# Single replacements in a nanobody against GspF

The target was general secretion pathway protein GspF from Pseudomonadota, possibly a single domain of it: MLSNNKIVRAHSSDEYIDMIKQALDETFDLRQAIEFDEEFLADARPLVDAIEIALKALYESMKAGNYEFATGDLPYMAEMKKYHESMVPFRYLLKRINETHNKGLELEPS

The starting binder was a 125-residue nanobody (VHH): QVQLVETGGGLVQTGGSLRLSCKASGRTFSLYGMGWFRQAPGKERDFVAKINNDDDATTYADSVKGRFTISRDNASNMVYLLMNNLKPEDTAVYYCAAFVPVYPDLLRPRDYLYWGQGTQVTVSS

Predicted complex (target, then binder):
Amino acid sequence: MLSNNKIVRAHSSDEYIDMIKQALDETFDLRQAIEFDEEFLADARPLVDAIEIALKALYESMKAGNYEFATGDLPYMAEMKKYHESMVPFRYLLKRINETHNKGLELEPS
Amino acid sequence: QVQLVETGGGLVQTGGSLRLSCKASGRTFSLYGMGWFRQAPGKERDFVAKINNDDDATTYADSVKGRFTISRDNASNMVYLLMNNLKPEDTAVYYCAAFVPVYPDLLRPRDYLYWGQGTQVTVSS
């Protein structure tokens, strides 16, 4: 049974943008690893595609000033469930992005 | 990055039918939802129809419901808009557009990432 630990959301728009940029860099590395070891990792290409497409959509929307927080999981969340947790070394970062997308920034008063 | 090209526009009489086609480039077409918008002279770009990428569920603007049918073929990277019982108020430039379901609603032009150049549909009286 999982604990009640909360996934940490981004605390600012700048942090959120940086998280998405970091996740895009990690996604590029994962794609390179899959393409290098295609015989053993090729079944993960749909996962990397889903991650990349969603993250690029978020980033481009933010750059255009059109981004809105929303209710509902980003498309890669369902796709990640089809793979062993070790397939995506940066899975916690992707979960943080998704949680921030769903619930907005973590704006706690001091 | 998806490139979209619309074809099939033209001049038709009121009550006529027309089928628009949209060809998409790229290997990831099946990961995008697709939609059609239209823009009449002097007006804003309005939602017409969309089709989801995962379950092919469709949504239509009230003004076209029952007359227009959106469909897609992932094998050929094609999206279609079958337009029946056309009316003069359907006259517009029709645009094909692609979305990723990261936004609610997906009925606004700003919810769509990639756009075609448009194809003219003119419905004469």
């Amino acid at each position: 049974m999982l604990s009640n630990n909360k996934i940490v959301r981004a605390h600012s728009s700048d942090e959120y943008i940086d998280m998405i940029k970091q996740a895009l860099d990690e996604t590029f590395d994962l794609r390179q690893a899959i393409e290098f070891d295609e015989e053993f990792l090729a079944d993960a290409r749909p996962l990397v595609d889903a991650i990349e497409i969603a993250l690029k959509a978020l980033y481009e929307s933010m750059k255009a000033g059109n981004y809105e927080f929303a209710t509902g999981d980003l498309p890669y969340m369902a796709e990640m469930k089809k793979y062993h947790e070790s397939m995506v070394p940066f899975r916690y970062l992707l979960k943080r992005i998704n949680e921030t997308h769903n619930k907005g920034l973590e704006l706690e008063p001091s | 990055q998806v490139q979209l090209v619309e074809t099939g526009g033209g001049l038709v009489q009121t009550g006529g039918s027309l089928r628009l086609s949209c060809k998409a480039s790229g290997r990831t077409f099946s990961l995008y939802g697709m939609g059609w918008f239209r823009q009449a002279p002097g007006k804003e770009r309005d939602f017409v129809a969309k089709i989801n990428n995962d379950d092919d569920a469709t949504t239509y603007a009230d003004s076209v419901k029952g007359r227009f049918t959106i469909s897609r073929d992932n094998a050929s990277n094609m999206v279609y808009l079958l337009m029946n019982n056309l009316k003069p108020e359907d006259t517009a430039v029709y645009y094909c557009a692609a979305f990723v379901p990261v936004y609610p609603d997906l009925l606004r032009p700003r919810d769509y990432l990639y756009w075609g150049q448009g194809t003219q549909v003119t419905v004469s009286s």

The target site combined a largely nonpolar helical stretch (Ile53, Ala54, Ala57, Leu58) with nearby Leu74, Pro75 and His101. Charged residues flanked it, including Arg45 and Asp49 on one side and Glu68, in a loop, on the other. The nanobody approached through CDR1 and CDR3. Residues are numbered sequentially along each chain, not by an antibody scheme.

All structures and outcomes here were predicted by a model, and none was measured experimentally. Each design made one replacement in the incumbent, the best design up to that point, and was compared with it.

## P104S

Binder Pro104, in CDR3, only grazed target Ala70. Serine in its place was expected to hurt. The variant could not be placed confidently on the target, perhaps because the rigid proline had helped shape the loop.

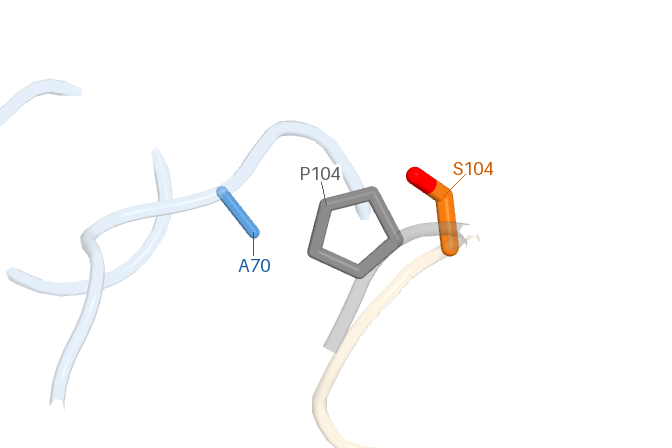
P104S near target Ala70, with the old side chain gray, the new one orange and target residues blue. Only one of the repeated predictions is pictured each time, with dashes for its possible hydrogen bonds; the discussion ignores those that don't recur across predictions.

## R108I

This replacement removed a salt bridge between CDR3 Arg108 and target Glu68. It was expected to hurt, and the starting design remained the incumbent. No reliable binding pose emerged, though isoleucine clearly has no charge to offer a glutamate.

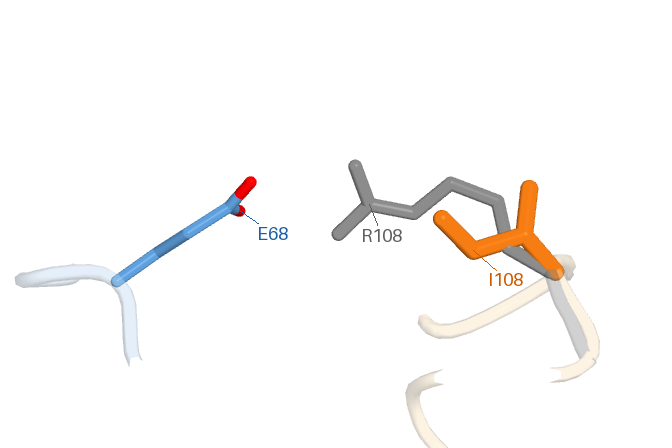
R108I and target Glu68, with the variant laid onto the earlier pose.

## Y103N

Tyr103 in CDR3 lay against target Tyr67. Exchanging it for asparagine was expected to help, and this design became the incumbent.

Asn103 formed a hydrogen bond to target Ser61. Binder Pro104 settled against target Glu68, binder Asp105 came near that same negative charge, and binder Arg110 gained a backbone hydrogen bond to target Asn66. Binder Val102 lost its backbone hydrogen bond to target His101. A smaller polar residue may have suited this edge of the site, but the many shifts obscured the cause.

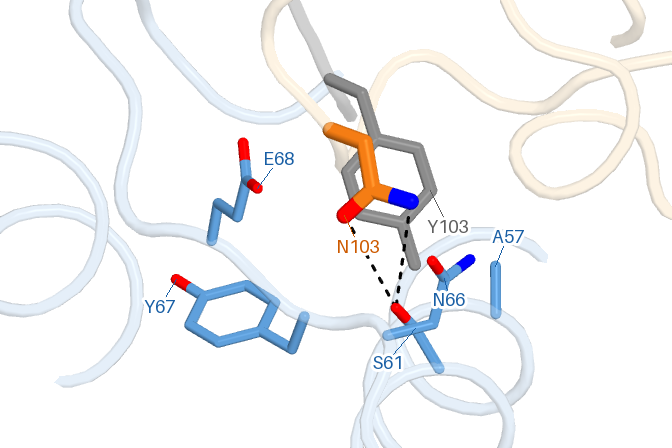
Y103N with target Ala57, Ser61, Asn66, Tyr67 and Glu68.

## V102I

Val102 in CDR3 rested on target Ala57, Leu58 and Leu74. Isoleucine was expected to help here and was carried forward alongside Y103N.

Ile102 kept all three partners and restored the backbone hydrogen bond to target His101. Binder Asn103 lost its bond to target Ser61, while binder Pro104 and Asp105 drew away from target Glu68. The extra carbon probably filled the hydrophobic patch more completely.

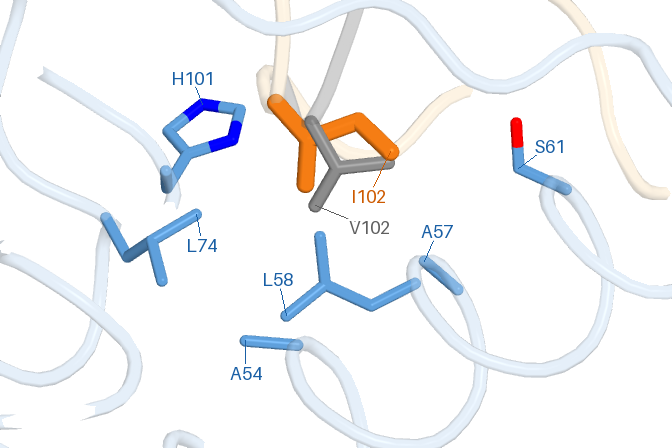
V102I among target Ala54, Ala57, Leu58, Ser61, Leu74 and His101.

## L106Q

Leu106 in CDR3 had no consistent contact with the target. Its replacement by glutamine was expected to help, and joined the previous two in the incumbent. Gln106 also stayed clear of the target, so contacts did not explain the gain. A polar side chain may simply have suited an exposed position.

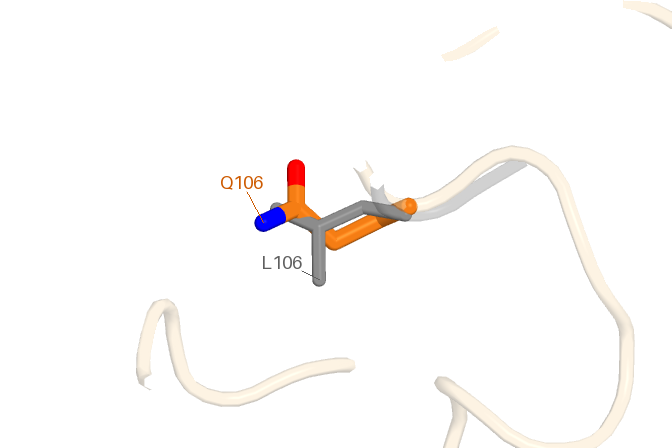
L106Q, with no target residue close enough to be drawn.

## P101Y

Binder Pro101, in CDR3, packed against target Pro75. A tyrosine was expected to hurt and was not kept. Despite its size, it only brushed target Leu74 and Pro75, suggesting that the compact proline fitted better or steadied the loop.

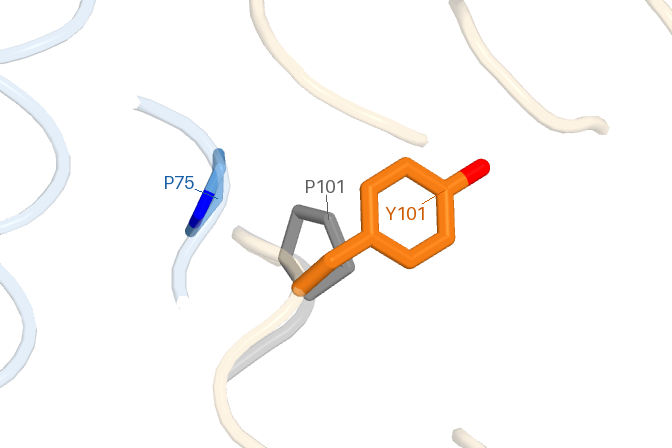
P101Y beside target Pro75.

## Y32F

In CDR1, Tyr32 leaned on target Ile53. Changing it to phenylalanine was expected to make little difference, and the incumbent stood. Phe32 made the same contact, so the hydroxyl appeared dispensable.

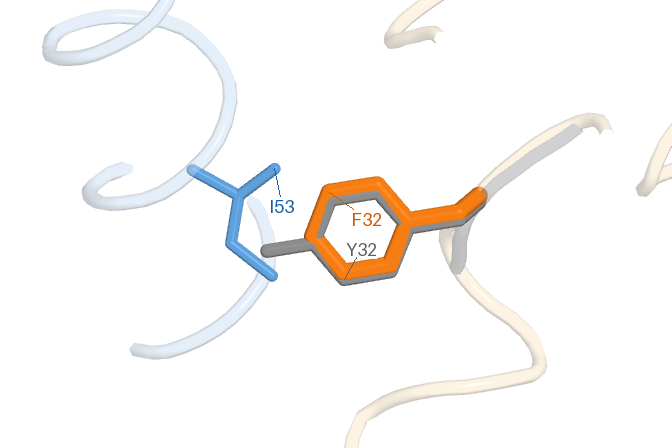
Y32F beside target Ile53.

## L31I

Binder Leu31, also in CDR1, lay against target Asp49 and Ile53. Its isomer isoleucine was expected to hurt badly and was rejected.

Ile31 kept both contacts and added target Ala50, while binder Arg27 moved away from target Arg45. These changes did not account for so large a loss. Branching closer to the backbone may have strained CDR1.

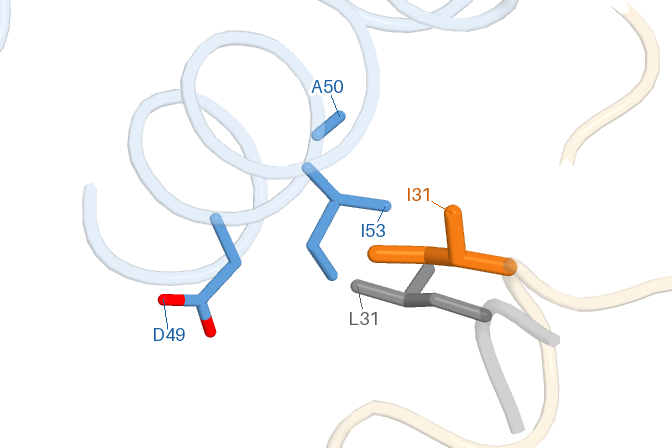
L31I with target Asp49, Ala50 and Ile53.

## L113D

Leu113 in CDR3 covered target Ala57. Aspartate was expected to hurt severely, leaving the incumbent unchanged. Asp113 held no lasting contact, and binder Arg110 came off target Asn66. A short acidic side chain was probably a poor partner for a nonpolar surface near target Glu60.

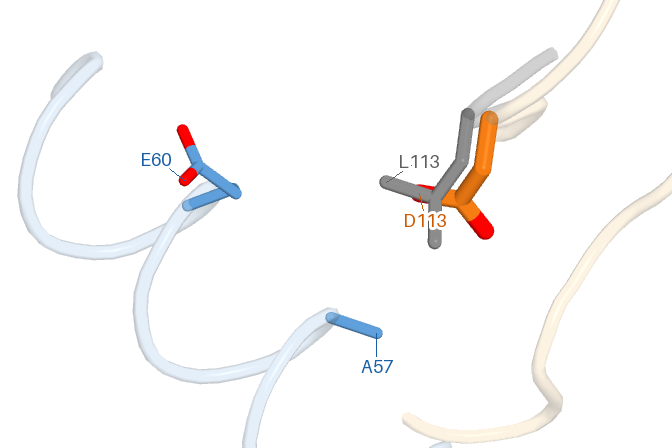
L113D near target Ala57 and Glu60.

## R27L

In the incumbent, CDR1 Arg27 formed a salt bridge with target Asp49 and packed on target Arg45, close to the positive charges of both Arg45 and target Arg31. Leucine was expected to hurt a great deal and was discarded.

Leu27 made no steady contact. Binder Thr28 gained a hydrogen bond to target Asp49 but left target Ile53. The arginine's salt bridge and packing apparently outweighed any repulsion.

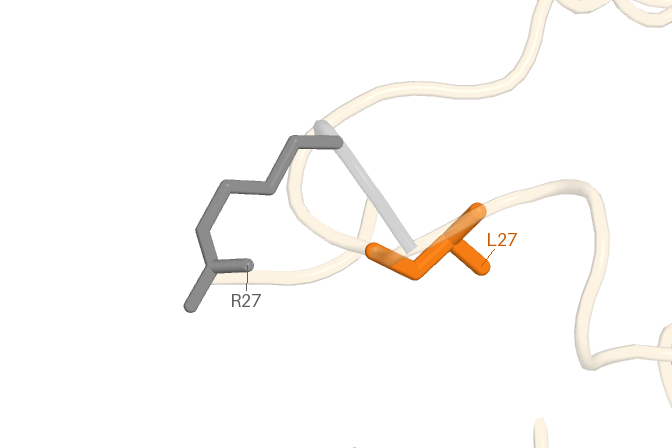
R27L, with the old binder laid onto the new pose and no target residue close enough to be drawn.

## N103I

By this stage, CDR3 Asn103 only lightly touched target Ala70. Substituting isoleucine was expected to hurt substantially, so asparagine stayed.

Ile103 skimmed target Glu68 and Ala70, a change too small to explain the result. Since asparagine had also outperformed tyrosine, the position seemed to favor a small polar residue, possibly for the loop's shape.

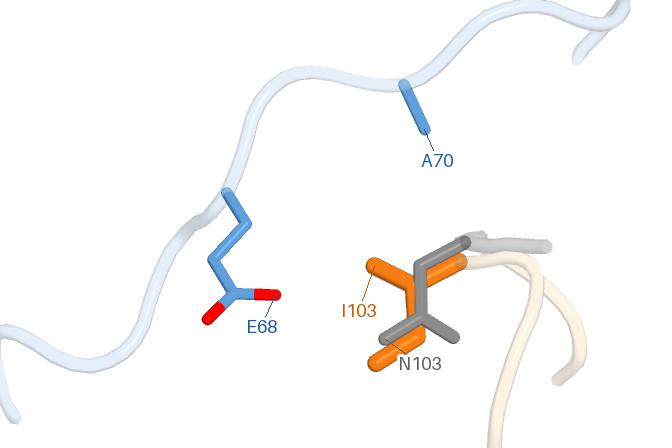
N103I near target Glu68 and Ala70.

## I102V

This design returned binder position 102 to valine. Ile102 had packed on target Ala57, Leu58 and Leu74, with a backbone hydrogen bond to target His101. The reversal was expected to hurt markedly and was not adopted.

Val102 kept the packing partners but lost the hydrogen bond. Binder Asn103 bonded to the backbone of target Glu68 and binder Pro104 packed on that residue, without making up the loss. As in the earlier comparison, isoleucine seemed to seat the loop better on the hydrophobic patch.

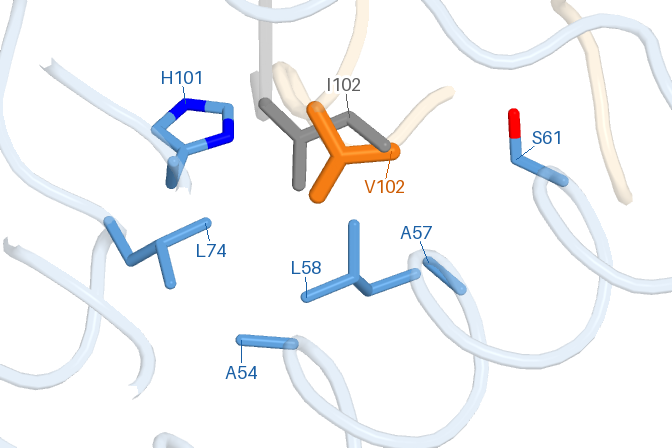
I102V among target Ala54, Ala57, Leu58, Ser61, Leu74 and His101.

## R108L

Binder Arg108 still paired with target Glu68 when leucine replaced it. The change was expected to hurt, and arginine was retained. Leu108 found no stable partner. With two nonpolar replacements faring worse here, the lost salt bridge was the likely common cause.

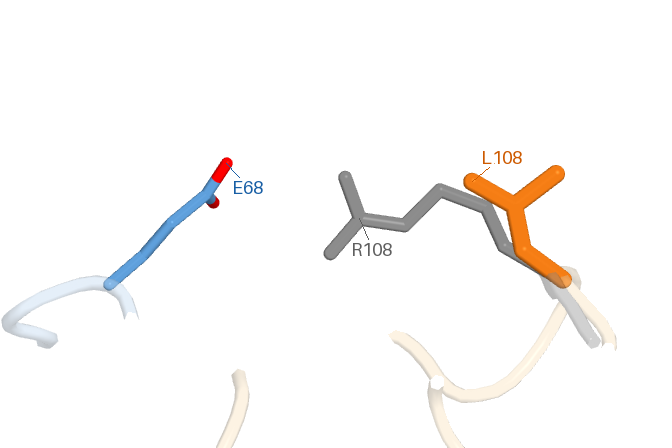
R108L and target Glu68.

## Y32A

Alanine removed the ring with which binder Tyr32 met target Ile53. This was expected to hurt considerably, and the incumbent held.

Ala32 no longer reached the target, and binder Arg27 lost its contact with target Arg45. Given that phenylalanine had been tolerated, the ring probably supplied the useful packing and may have supported the rest of CDR1.

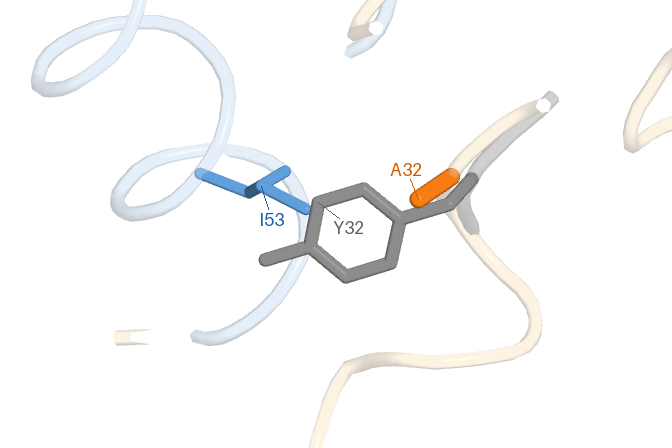
Y32A beside target Ile53.

## R27E

Glutamate reversed the charge of binder Arg27, which had bridged to target Asp49 near target Arg31 and Arg45. The replacement was expected to hurt, though less than leucine had, and was dropped.

Glu27 formed a salt bridge with target Lys56 but sat near the like charge of target Glu52. Binder Thr28 again left target Ile53. The new ion pair may have partly offset the loss of the original one.

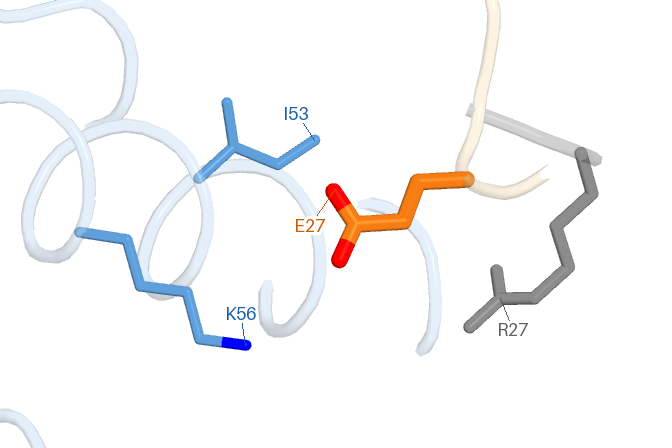
R27E with target Ile53 and Lys56, and the old binder laid onto the new pose.

## I102D

Aspartate replaced binder Ile102, which sat on target Ala57, Leu58 and Leu74 and bonded through its backbone to target His101. It was expected to hurt heavily and was rejected. The model found no convincing pose, consistent with the cost of burying a charge against nonpolar residues.

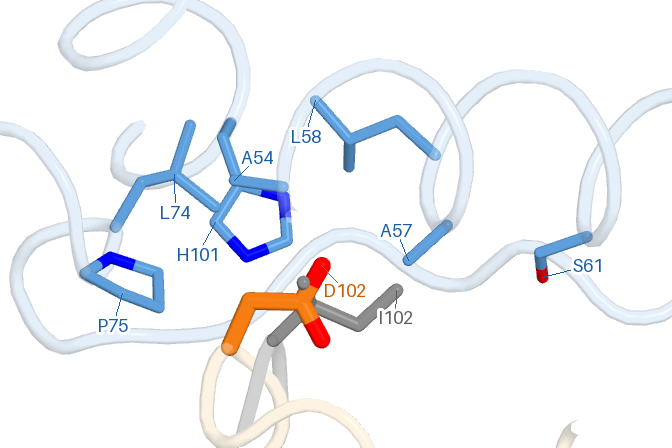
I102D laid onto the earlier pose, among target Ala54, Ala57, Leu58, Ser61, Leu74, Pro75 and His101.

## L113W

Binder Leu113, resting on target Ala57, was enlarged to tryptophan. This was expected to hurt, if less than aspartate had, and leucine remained.

Trp113 kept the contact with target Ala57 and extended to Glu60 and Ser61. The wider footprint brought no benefit, perhaps because the bulky ring fitted poorly against those polar neighbors.

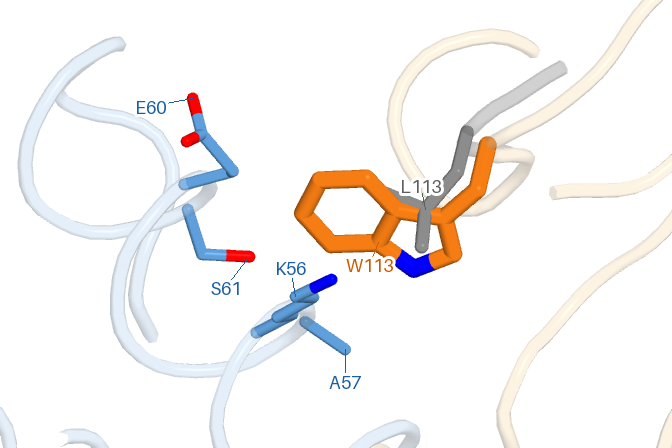
L113W with target Lys56, Ala57, Glu60 and Ser61.

## The best design

The best design carried V102I, Y103N and L106Q, all in CDR3. It was predicted to be far better than the start, with moderate confidence in the modelled interface.

Its sequence was: QVQLVETGGGLVQTGGSLRLSCKASGRTFSLYGMGWFRQAPGKERDFVAKINNDDDATTYADSVKGRFTISRDNASNMVYLLMNNLKPEDTAVYYCAAFVPINPDQLRPRDYLYWGQGTQVTVSS

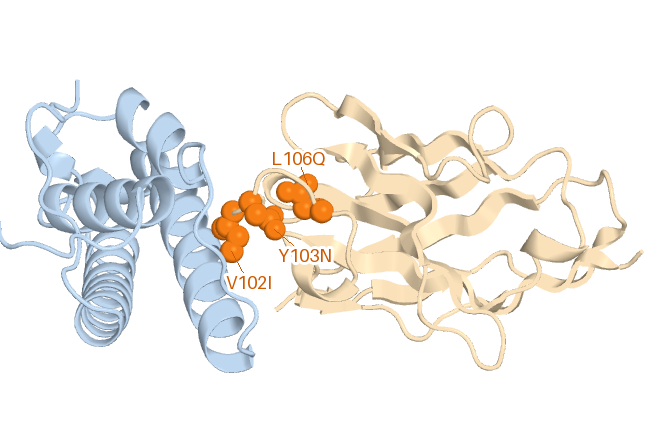
The final complex, with the target pale blue, the binder pale orange and side chains that differ from the start as orange spheres.

## What the predictions favored at this site

The predictions favored closely fitted hydrophobic side chains at the center. Binder position 102 did best with isoleucine against target Ala57, Leu58 and Leu74. Target Ile53 was best met by leucine at binder position 31 and an aromatic ring at 32. Binder Leu113 suited target Ala57, and binder Pro101 suited target Pro75. Binder Thr28, Val100 and Arg110 also made contact but were never varied.

At the edges, the predictions favored arginine at binder positions 27 and 108, paired with target Asp49 and Glu68. Where CDR3 made little or no contact, they preferred Asn103, Pro104 and Gln106, for less certain reasons.

The changes to avoid were acidic residues on the nonpolar patch, loss of either arginine or of the ring at 32, and bulky aromatics at 101 or 113. Even the conservative replacements L31I and I102V carried large predicted costs, and additional contacts did not reliably make a better design.